Q: The target is a DUF7446 family protein from Enterobacterales: MANPITLGYSPLTGKIYAGRSKPAKGMAEGVRIFTADKFDVTDQAIGIVADKLAHDGKPIKWIYVDGRVMTLSVVITEPQQEAHHIVKG

The starting minibinder is: SPFQYMLDLDELVRELKKMSEAEVRALLLKLGGPGSEALIERFIRLYRRVKRGEITDEASKRKVAVVYSAFLGRYIYNLTGGPADSPRRLDQ

Structure prediction before any mutation:
């Protein structure tokens, strides 16, 4: 059976990769090794997530073991009130 | 768990050769968090061998990768609250 296509992050390169992968023997859980070509999908993955979060309208939150919270959100910043275009409230 | 890392042995060694020791220490501290100091020093000894050009065969590269992966594992564990649980995601 072919190894699955998965997404994984590399903190070393700062890239998100897609490719066929398997768990790596003797390595920590959650670490995978590519078994074929890998593809940098960083911009595409980030764009898709940003689009989804903007449409969902809610952040996603996780809790670290020590109680810190990680929040992933999208903010579309309004222009300054004194921008040159006319804004009527 | 949606939190997973991809590893490429040749890429790992190649990228480490480009990094300073200070940069490597900063990365490892970020991944391993509090209590990772001894593991950091173990990796730094391997990193110094990488910089000296001593890590060239697959078995040696794999040893570097195994220790590096422990930092990734600590980061995943700290994020997810444990190996048995997915991220402790709060409802939206």

All structures and binding effects here are predictions from modelled interfaces, not measurements.

The first edit is Gln92Ala, at the binder's C-terminus, where the glutamine has no steady contact with the target. Does it improve, impair or maintain binding?

A: It likely maintains binding, by prediction. Ala92 only grazes target Lys58, so neither side chain seems to contribute much. The starting binder remains the parent, the design on which edits are made.

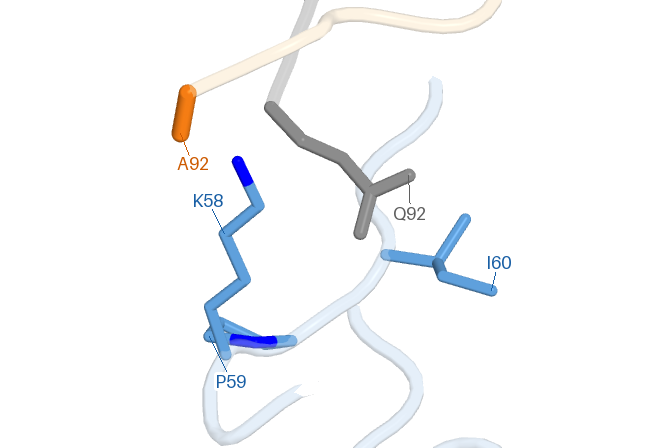
Gln92Ala is shown with the old side chain in gray, the new one in orange, and target Lys58, Pro59 and Ile60 in blue. Dashes in these pictures mark polar contacts in a single prediction; the discussion ignores those that don't recur across predictions.

Q: Met6, in the binder's first strand, pairs its backbone with target Tyr9 and nestles among target Thr6, Leu7, Gly8, Ser21, Arg32 and Phe34. Binder Ala65 touches target Met27. How does Met6Arg/Ala65Leu alter recognition?

A: Predicted recognition worsens. Leu65 keeps the contact. Arg6 hydrogen-bonds to target Thr6 and Leu7, but loses the backbone pairing and brings positive charge close to target Arg32. Repulsion is a plausible cause, though the edits aren't separated.

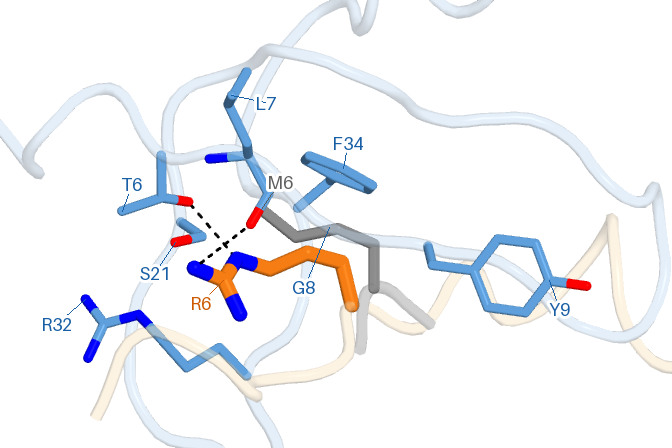
Met6Arg is shown with target Thr6, Leu7, Tyr9, Arg32 and Phe34.

Q: On the same strand, Tyr5 rests against target Tyr9 and Pro11, with backbone hydrogen bonds to target Gly30 and Arg32. Any binding penalty from Tyr5Gln?

A: None is predicted, and no bonus either, so the parent stays. Gln5 loses target Tyr9 but keeps Pro11 and the backbone bonds, which may matter more than the ring.

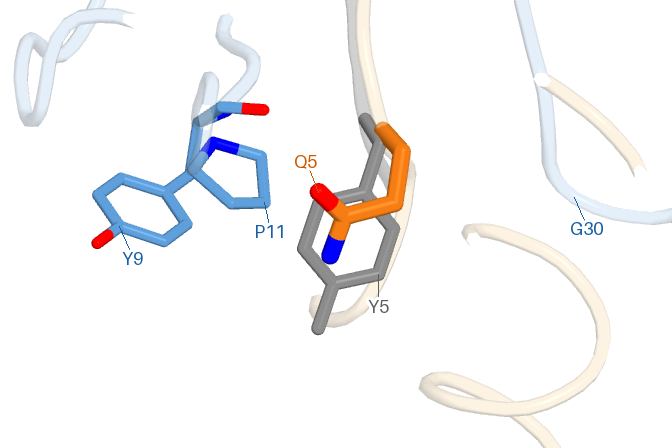
Tyr5Gln appears beside target Tyr9, Pro11 and Gly30.

Q: Pro87, in the binder's second strand, lies against target Trp62. Is Pro87Ile a stronger binder than the parent?

A: Yes, it is predicted to be stronger, and it becomes the parent. Ile87 reaches both target Trp62 and Tyr64, and binder Ser86 gains a backbone hydrogen bond with target Val65. A branched hydrophobic residue probably suits both the aromatic surface and the strand geometry better than proline.

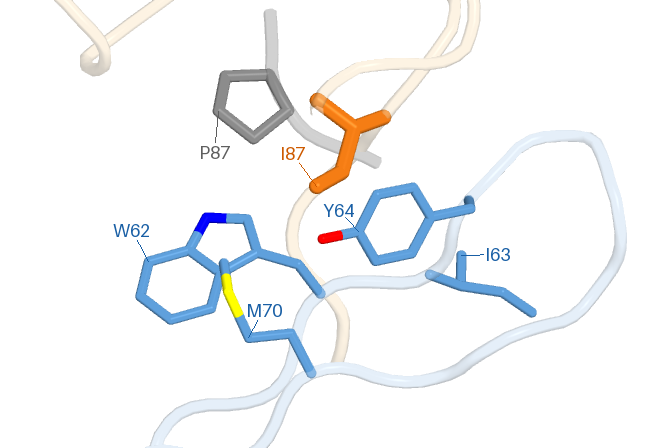
Pro87Ile is shown with target Trp62, Ile63, Tyr64 and Met70.

Q: Next is Gln4Met/Tyr5Trp/Glu11Ser/Arg88Ile. Gln4 and Arg88 pair with the backbones of target Tyr9 and Ile63, and Tyr5 covers target Tyr9 and Pro11. Glu11, in the first helix, touches target Thr13, hydrogen-bonds to its Tyr17 and forms a salt bridge with its Lys38. Does this design bind more or less avidly?

A: Less avidly, the prediction suggests. Met4, Trp5 and Ile88 retain backbone pairing, although Trp5 loses the bond to target Gly30. Ser11 merely brushes target Lys38. Losing the glutamate's polar network is a reasonable suspect among these changes.

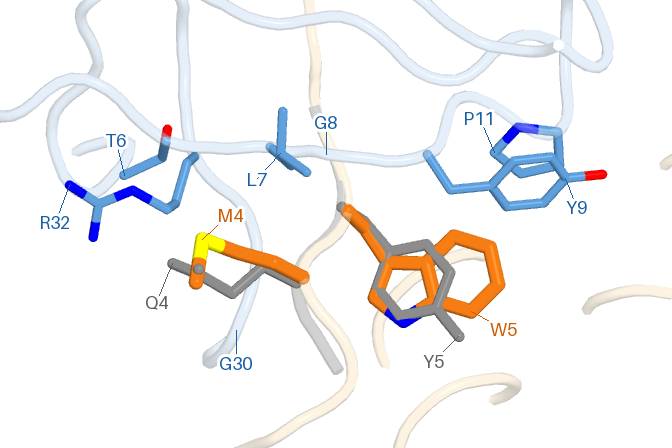
Tyr5Trp and Gln4Met are shown with target Thr6, Tyr9, Pro11, Gly30 and Arg32.

Q: Leu90, just past the second strand, contacts target Lys61 and Ile63 and pairs with that lysine's backbone. After Leu90Ala, does the binder attach better?

A: No, modelled attachment is about as before, and the edit isn't kept. Ala90 preserves the same contacts, suggesting that leucine's bulk is dispensable.

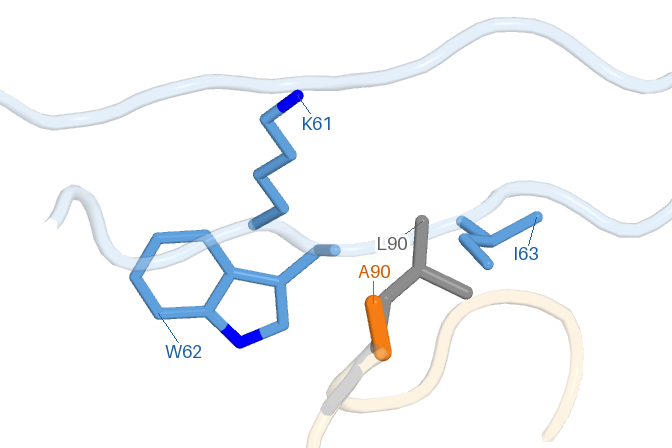
Leu90Ala appears beside target Lys61, Trp62 and Ile63.

Q: Binder Phe3 touches target Met70, Glu15 meets target Leu12 and Thr13, Ile76 covers target Gly30, and Arg88 lies along target Ile63. What should Phe3Tyr/Glu15Thr/Ile76Leu/Arg88Tyr do to binding?

A: It is expected to impair it. Tyr3 and Leu76 make only glancing contact, Thr15 loses target Thr13, and Tyr88 keeps just its backbone bond. Several small packing losses may outweigh new hydrogen bonds to target Arg68.

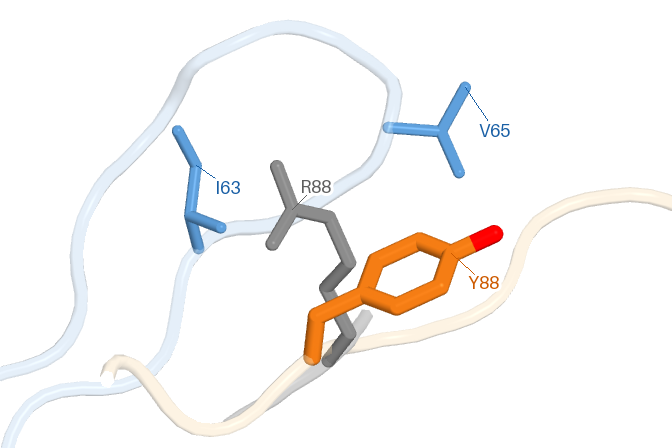
Arg88Tyr is shown with target Ile63 and Val65.

Q: Asp85, in the loop before the second strand, skims target Val65. How does Asp85Asn alter recognition?

A: Computed recognition is unchanged, and so is the parent. Asn85 has no lasting target contact, so the charge here seems unimportant.

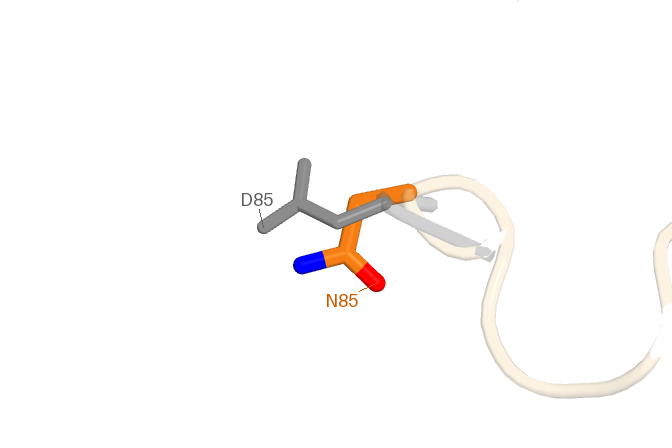
Asp85Asn is shown with no target residue close enough to draw.

Q: Asp91, in the binder's tail, lightly touches target Pro59 and Lys61. Any penalty from Asp91Trp?

A: Neither a penalty nor a bonus is predicted, and the parent stands. Trp91 finds no steady partner, and a large ring presumably adds little without a surface to settle on.

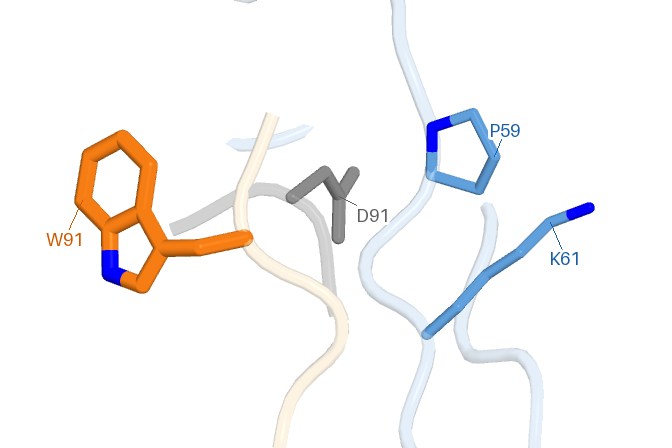
Asp91Trp appears with target Pro59 and Lys61.

Q: Binder Tyr5 and Leu7 both pair with target Arg32, and the leucine also contacts target Met27 and Val31. Asp8 forms a salt bridge with target Lys38, while Ile87 sits on target Trp62 and Tyr64. Is Tyr5Leu/Leu7Gln/Asp8Ala/Ile87Asn stronger than the parent?

A: No, it is predicted to be far weaker. The binder shifts on the target, and none of the edited residues holds a steady contact. Disturbing both strands at once probably removes too much anchoring.

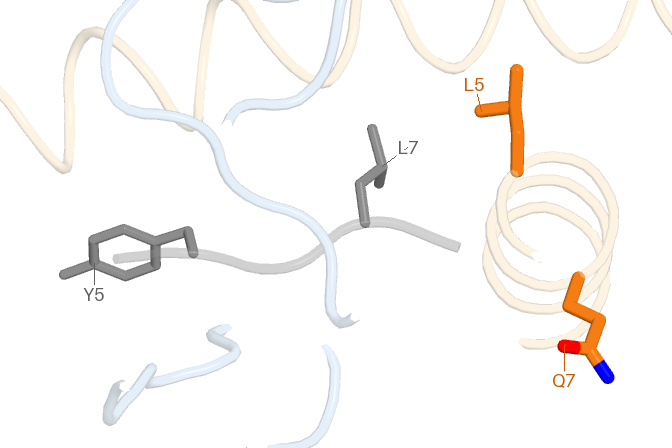
Tyr5Leu and Leu7Gln are shown with the old binder laid onto the new pose and no target residue close enough to draw.

Q: Leu27, in the second helix, touches target Leu12, and Leu90 still meets target Lys61 and Ile63. After Leu27Phe/Leu90Ala, is binding more or less avid?

A: More avid, as modelled, and this becomes the parent. Phe27 spans target Pro11 and Leu12, while Ala90 keeps the old contacts. Since Leu90Ala alone is neutral, the gain probably comes from the larger ring covering more of this hydrophobic target loop.

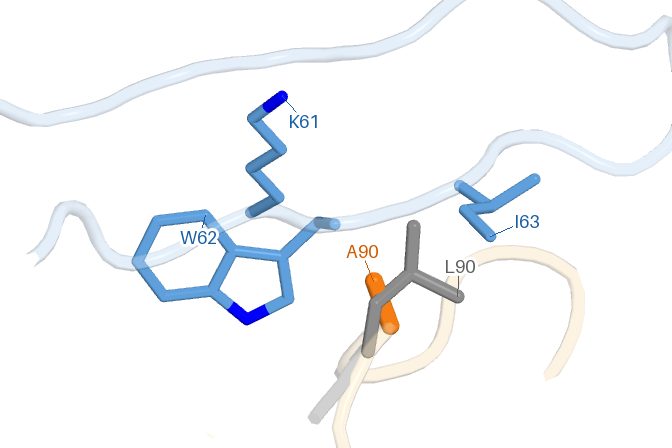
Leu90Ala is shown against target Lys61, Trp62 and Ile63.

Q: Now take Asp8Asn/Leu72Phe/Leu79Ile/Ala90Phe. Asp8 bridges to target Lys38, and Ala90 meets target Lys61 and Ile63. In the fourth helix, Leu72 contacts target Pro11 and Val31, and Leu79's backbone hydrogen-bonds to target Tyr64. Does the binder attach better?

A: No, it is predicted to attach less well. Both phenylalanines keep the old partners without adding any. Asn8 loses the salt bridge and Ile79 the hydrogen bond, and either loss could contribute.

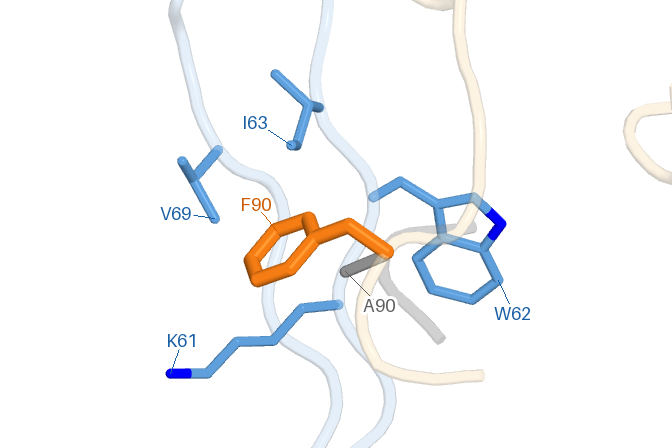
Ala90Phe appears with target Lys61, Trp62, Ile63 and Val69.

Q: Binder Phe3 lies on target Trp62 and Met70, Asp8 on target Lys38, Glu15 on target Leu12 and Thr13, and Tyr75 on target Pro11. Does Phe3Tyr/Asp8Arg/Glu15Gln/Tyr75Gln improve, impair or maintain binding?

A: It likely impairs binding severely, by prediction. Arg8 hydrogen-bonds to the target backbone at Phe34 and Ala36 but gives up the salt bridge. Tyr3 makes only faint contact, Gln15 loses target Thr13, and Gln75 disengages. Charge reversal and lost packing may compound each other.

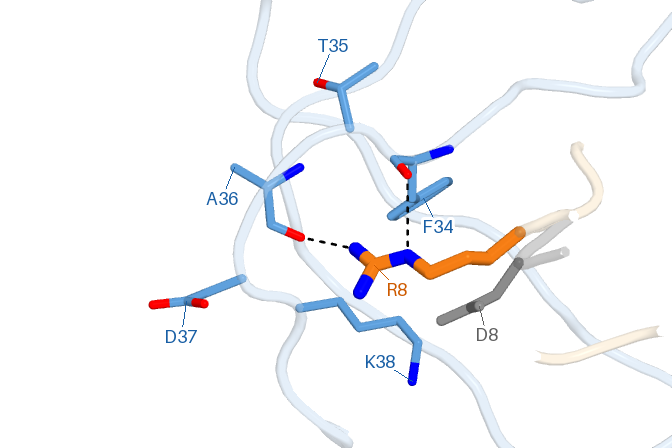
Asp8Arg is shown with target Phe34, Ala36 and Lys38.

Q: Binder Tyr5 covers target Tyr9 and Pro11, Asp8 and Glu11 both bridge to target Lys38, and Thr80 grazes target Tyr64. How does Tyr5Val/Asp8Glu/Glu11Phe/Thr80Phe alter recognition?

A: Modelled recognition worsens. Val5 loses target Tyr9 and Gly30, and Phe80 gains nothing. Glu8 and Phe11 touch target Lys38, but neither forms a salt bridge. That may be the cost, and it suggests that an acid's reach matters along with its charge.

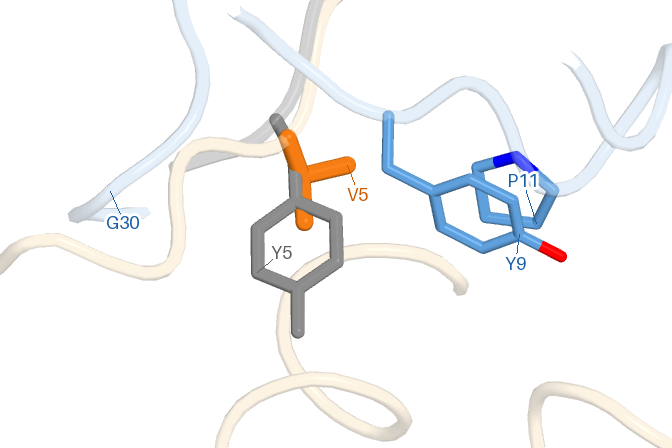
Tyr5Val appears beside target Tyr9, Pro11 and Gly30.

Q: Arg62, in the fourth helix, leans on target Met27. Any penalty from Arg62Met?

A: None is computed, nor any bonus, so it isn't carried forward. Met62 contacts target Ile33 instead, apparently an even trade.

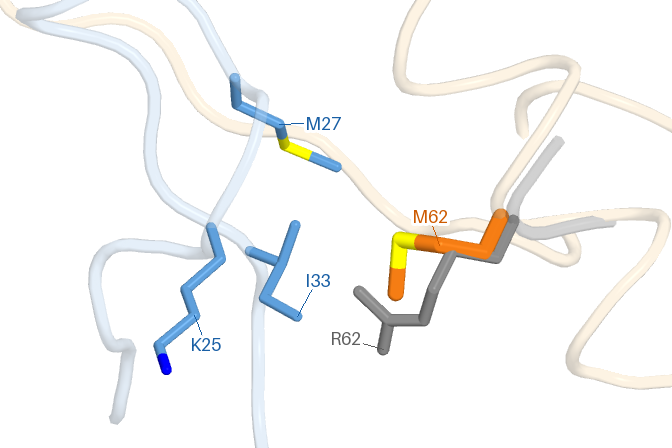
Arg62Met is shown with target Lys25, Met27 and Ile33.

Q: Binder Gln4 hydrogen-bonds to the target backbone at Leu7 and Tyr9 and touches target Arg32. Leu9 contacts target Ile33, Tyr75 contacts target Pro11, and Asp85 has no steady partner. Is Gln4Asn/Leu9Lys/Tyr75Lys/Asp85Asn stronger than the parent?

A: Yes, it is stronger in the prediction and becomes the parent. Asn4 keeps target Tyr9 and Arg32, Lys75 keeps target Pro11, Lys9 disengages, and Asn85 brushes target Val65. Binder Met6 also gains target Tyr17. These contacts don't clearly explain the improvement, and no single edit can take the credit.

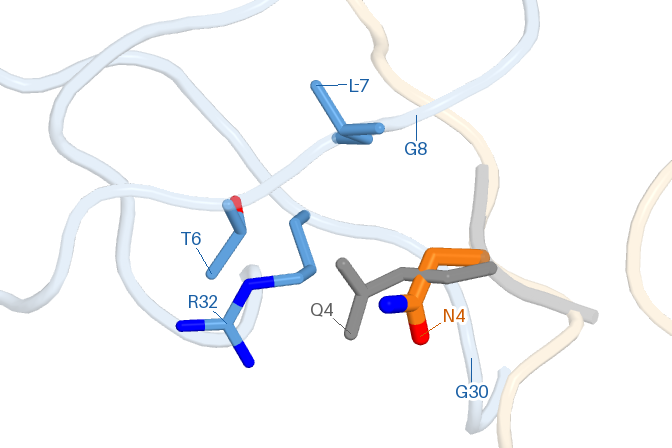
Gln4Asn appears with target Thr6, Leu7, Gly8, Gly30 and Arg32.

Q: Two binder loop residues change in Asp8Tyr/Ser86Met. Asp8 bridges to target Lys38, and Ser86 pairs with the backbone of target Val65. Is binding more or less avid?

A: Less avid, according to the prediction. Tyr8 and Met86 only skim the target. Losing the salt bridge and the backbone bond probably outweighs new contact between binder Asn85 and target Asp66.

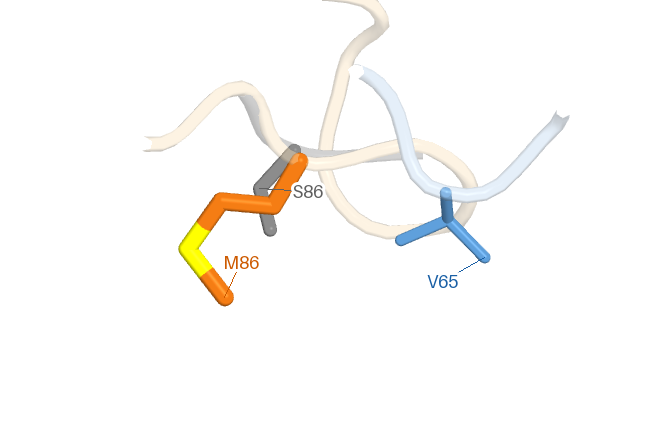
Ser86Met is shown beside target Val65.

Q: Binder Met6 sits among target residues including Gly8, Tyr17, Arg32 and Phe34, while Arg88 pairs with and rests on target Ile63. After Met6Trp/Arg88Tyr, does the binder attach better?

A: No, it is expected to attach less well. Yet Tyr88 keeps the contacts, and Trp6 touches more of the target, adding hydrogen bonds to its backbone at Gly8 and Tyr17. The contacts don't explain the loss, a reminder that more contact need not mean a better fit.

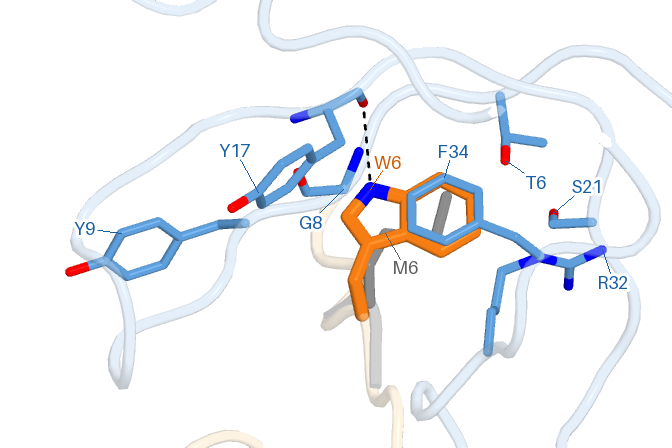
Met6Trp is shown among target Gly8, Tyr9, Tyr17, Arg32 and Phe34.

Q: Met19, in the loop after the first helix, only just reaches target Leu12. Does Met19Ile improve, impair or maintain binding?

A: It is predicted to impair binding greatly, and the binder can't be placed reliably on the target. The slight original contact doesn't account for that. A branched side chain might disturb the binder's own fold, but this is conjecture.

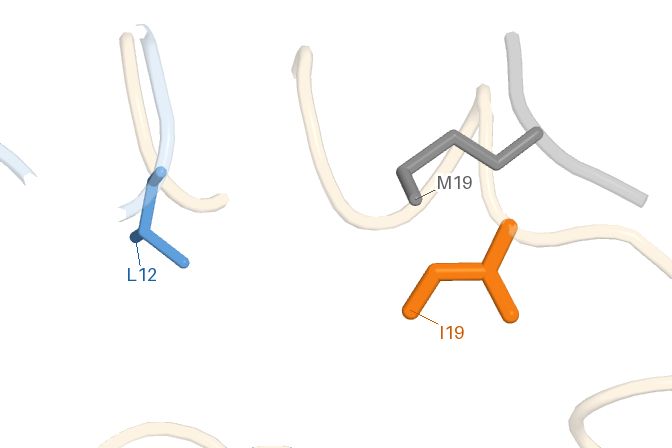
Met19Ile is shown with target Leu12.

Q: Which design is best overall?

A: The one carrying Gln4Asn/Leu9Lys/Leu27Phe/Tyr75Lys/Asp85Asn/Pro87Ile/Leu90Ala. It is predicted to bind far better than the start, with a confidently modelled interface. Its sequence is: SPFNYMLDKDELVRELKKMSEAEVRAFLLKLGGPGSEALIERFIRLYRRVKRGEITDEASKRKVAVVYSAFLGRKIYNLTGGPANSIRRADQ

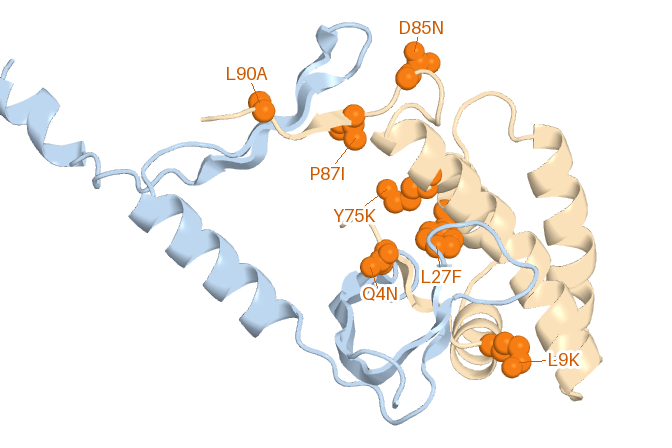
The final complex has the target in pale blue and the binder in pale orange, with side chains that differ from the start as orange spheres.

Q: What does this target want from a binder?

A: The predictions favor two stretches of backbone pairing: binder residues 4 to 7 with target Tyr9, Gly30 and Arg32, and binder residues 86 to 90 with target Lys61, Ile63 and Val65.

Around these they favor hydrophobic side chains. The clearest cases are Ile87 against target Trp62 and Tyr64, and Phe27 over target Pro11 and Leu12. The best design also keeps a flexible Met6 by target Phe34, Leu7 on target Met27 and Val31, and Phe3 on target Trp62 and Met70.

They also favor the acids Asp8 and Glu11 facing target Lys38. Every design that changes either fares worse, though always alongside other edits.

Binder positions 62, 85, 90, 91 and 92 tolerate the single edits tried, and position 5 accepts glutamine with its backbone bonds intact. The predictions argue against isoleucine in place of Met19, against stripping hydrophobic residues from both strands together and, less certainly, against arginine or tryptophan at position 6.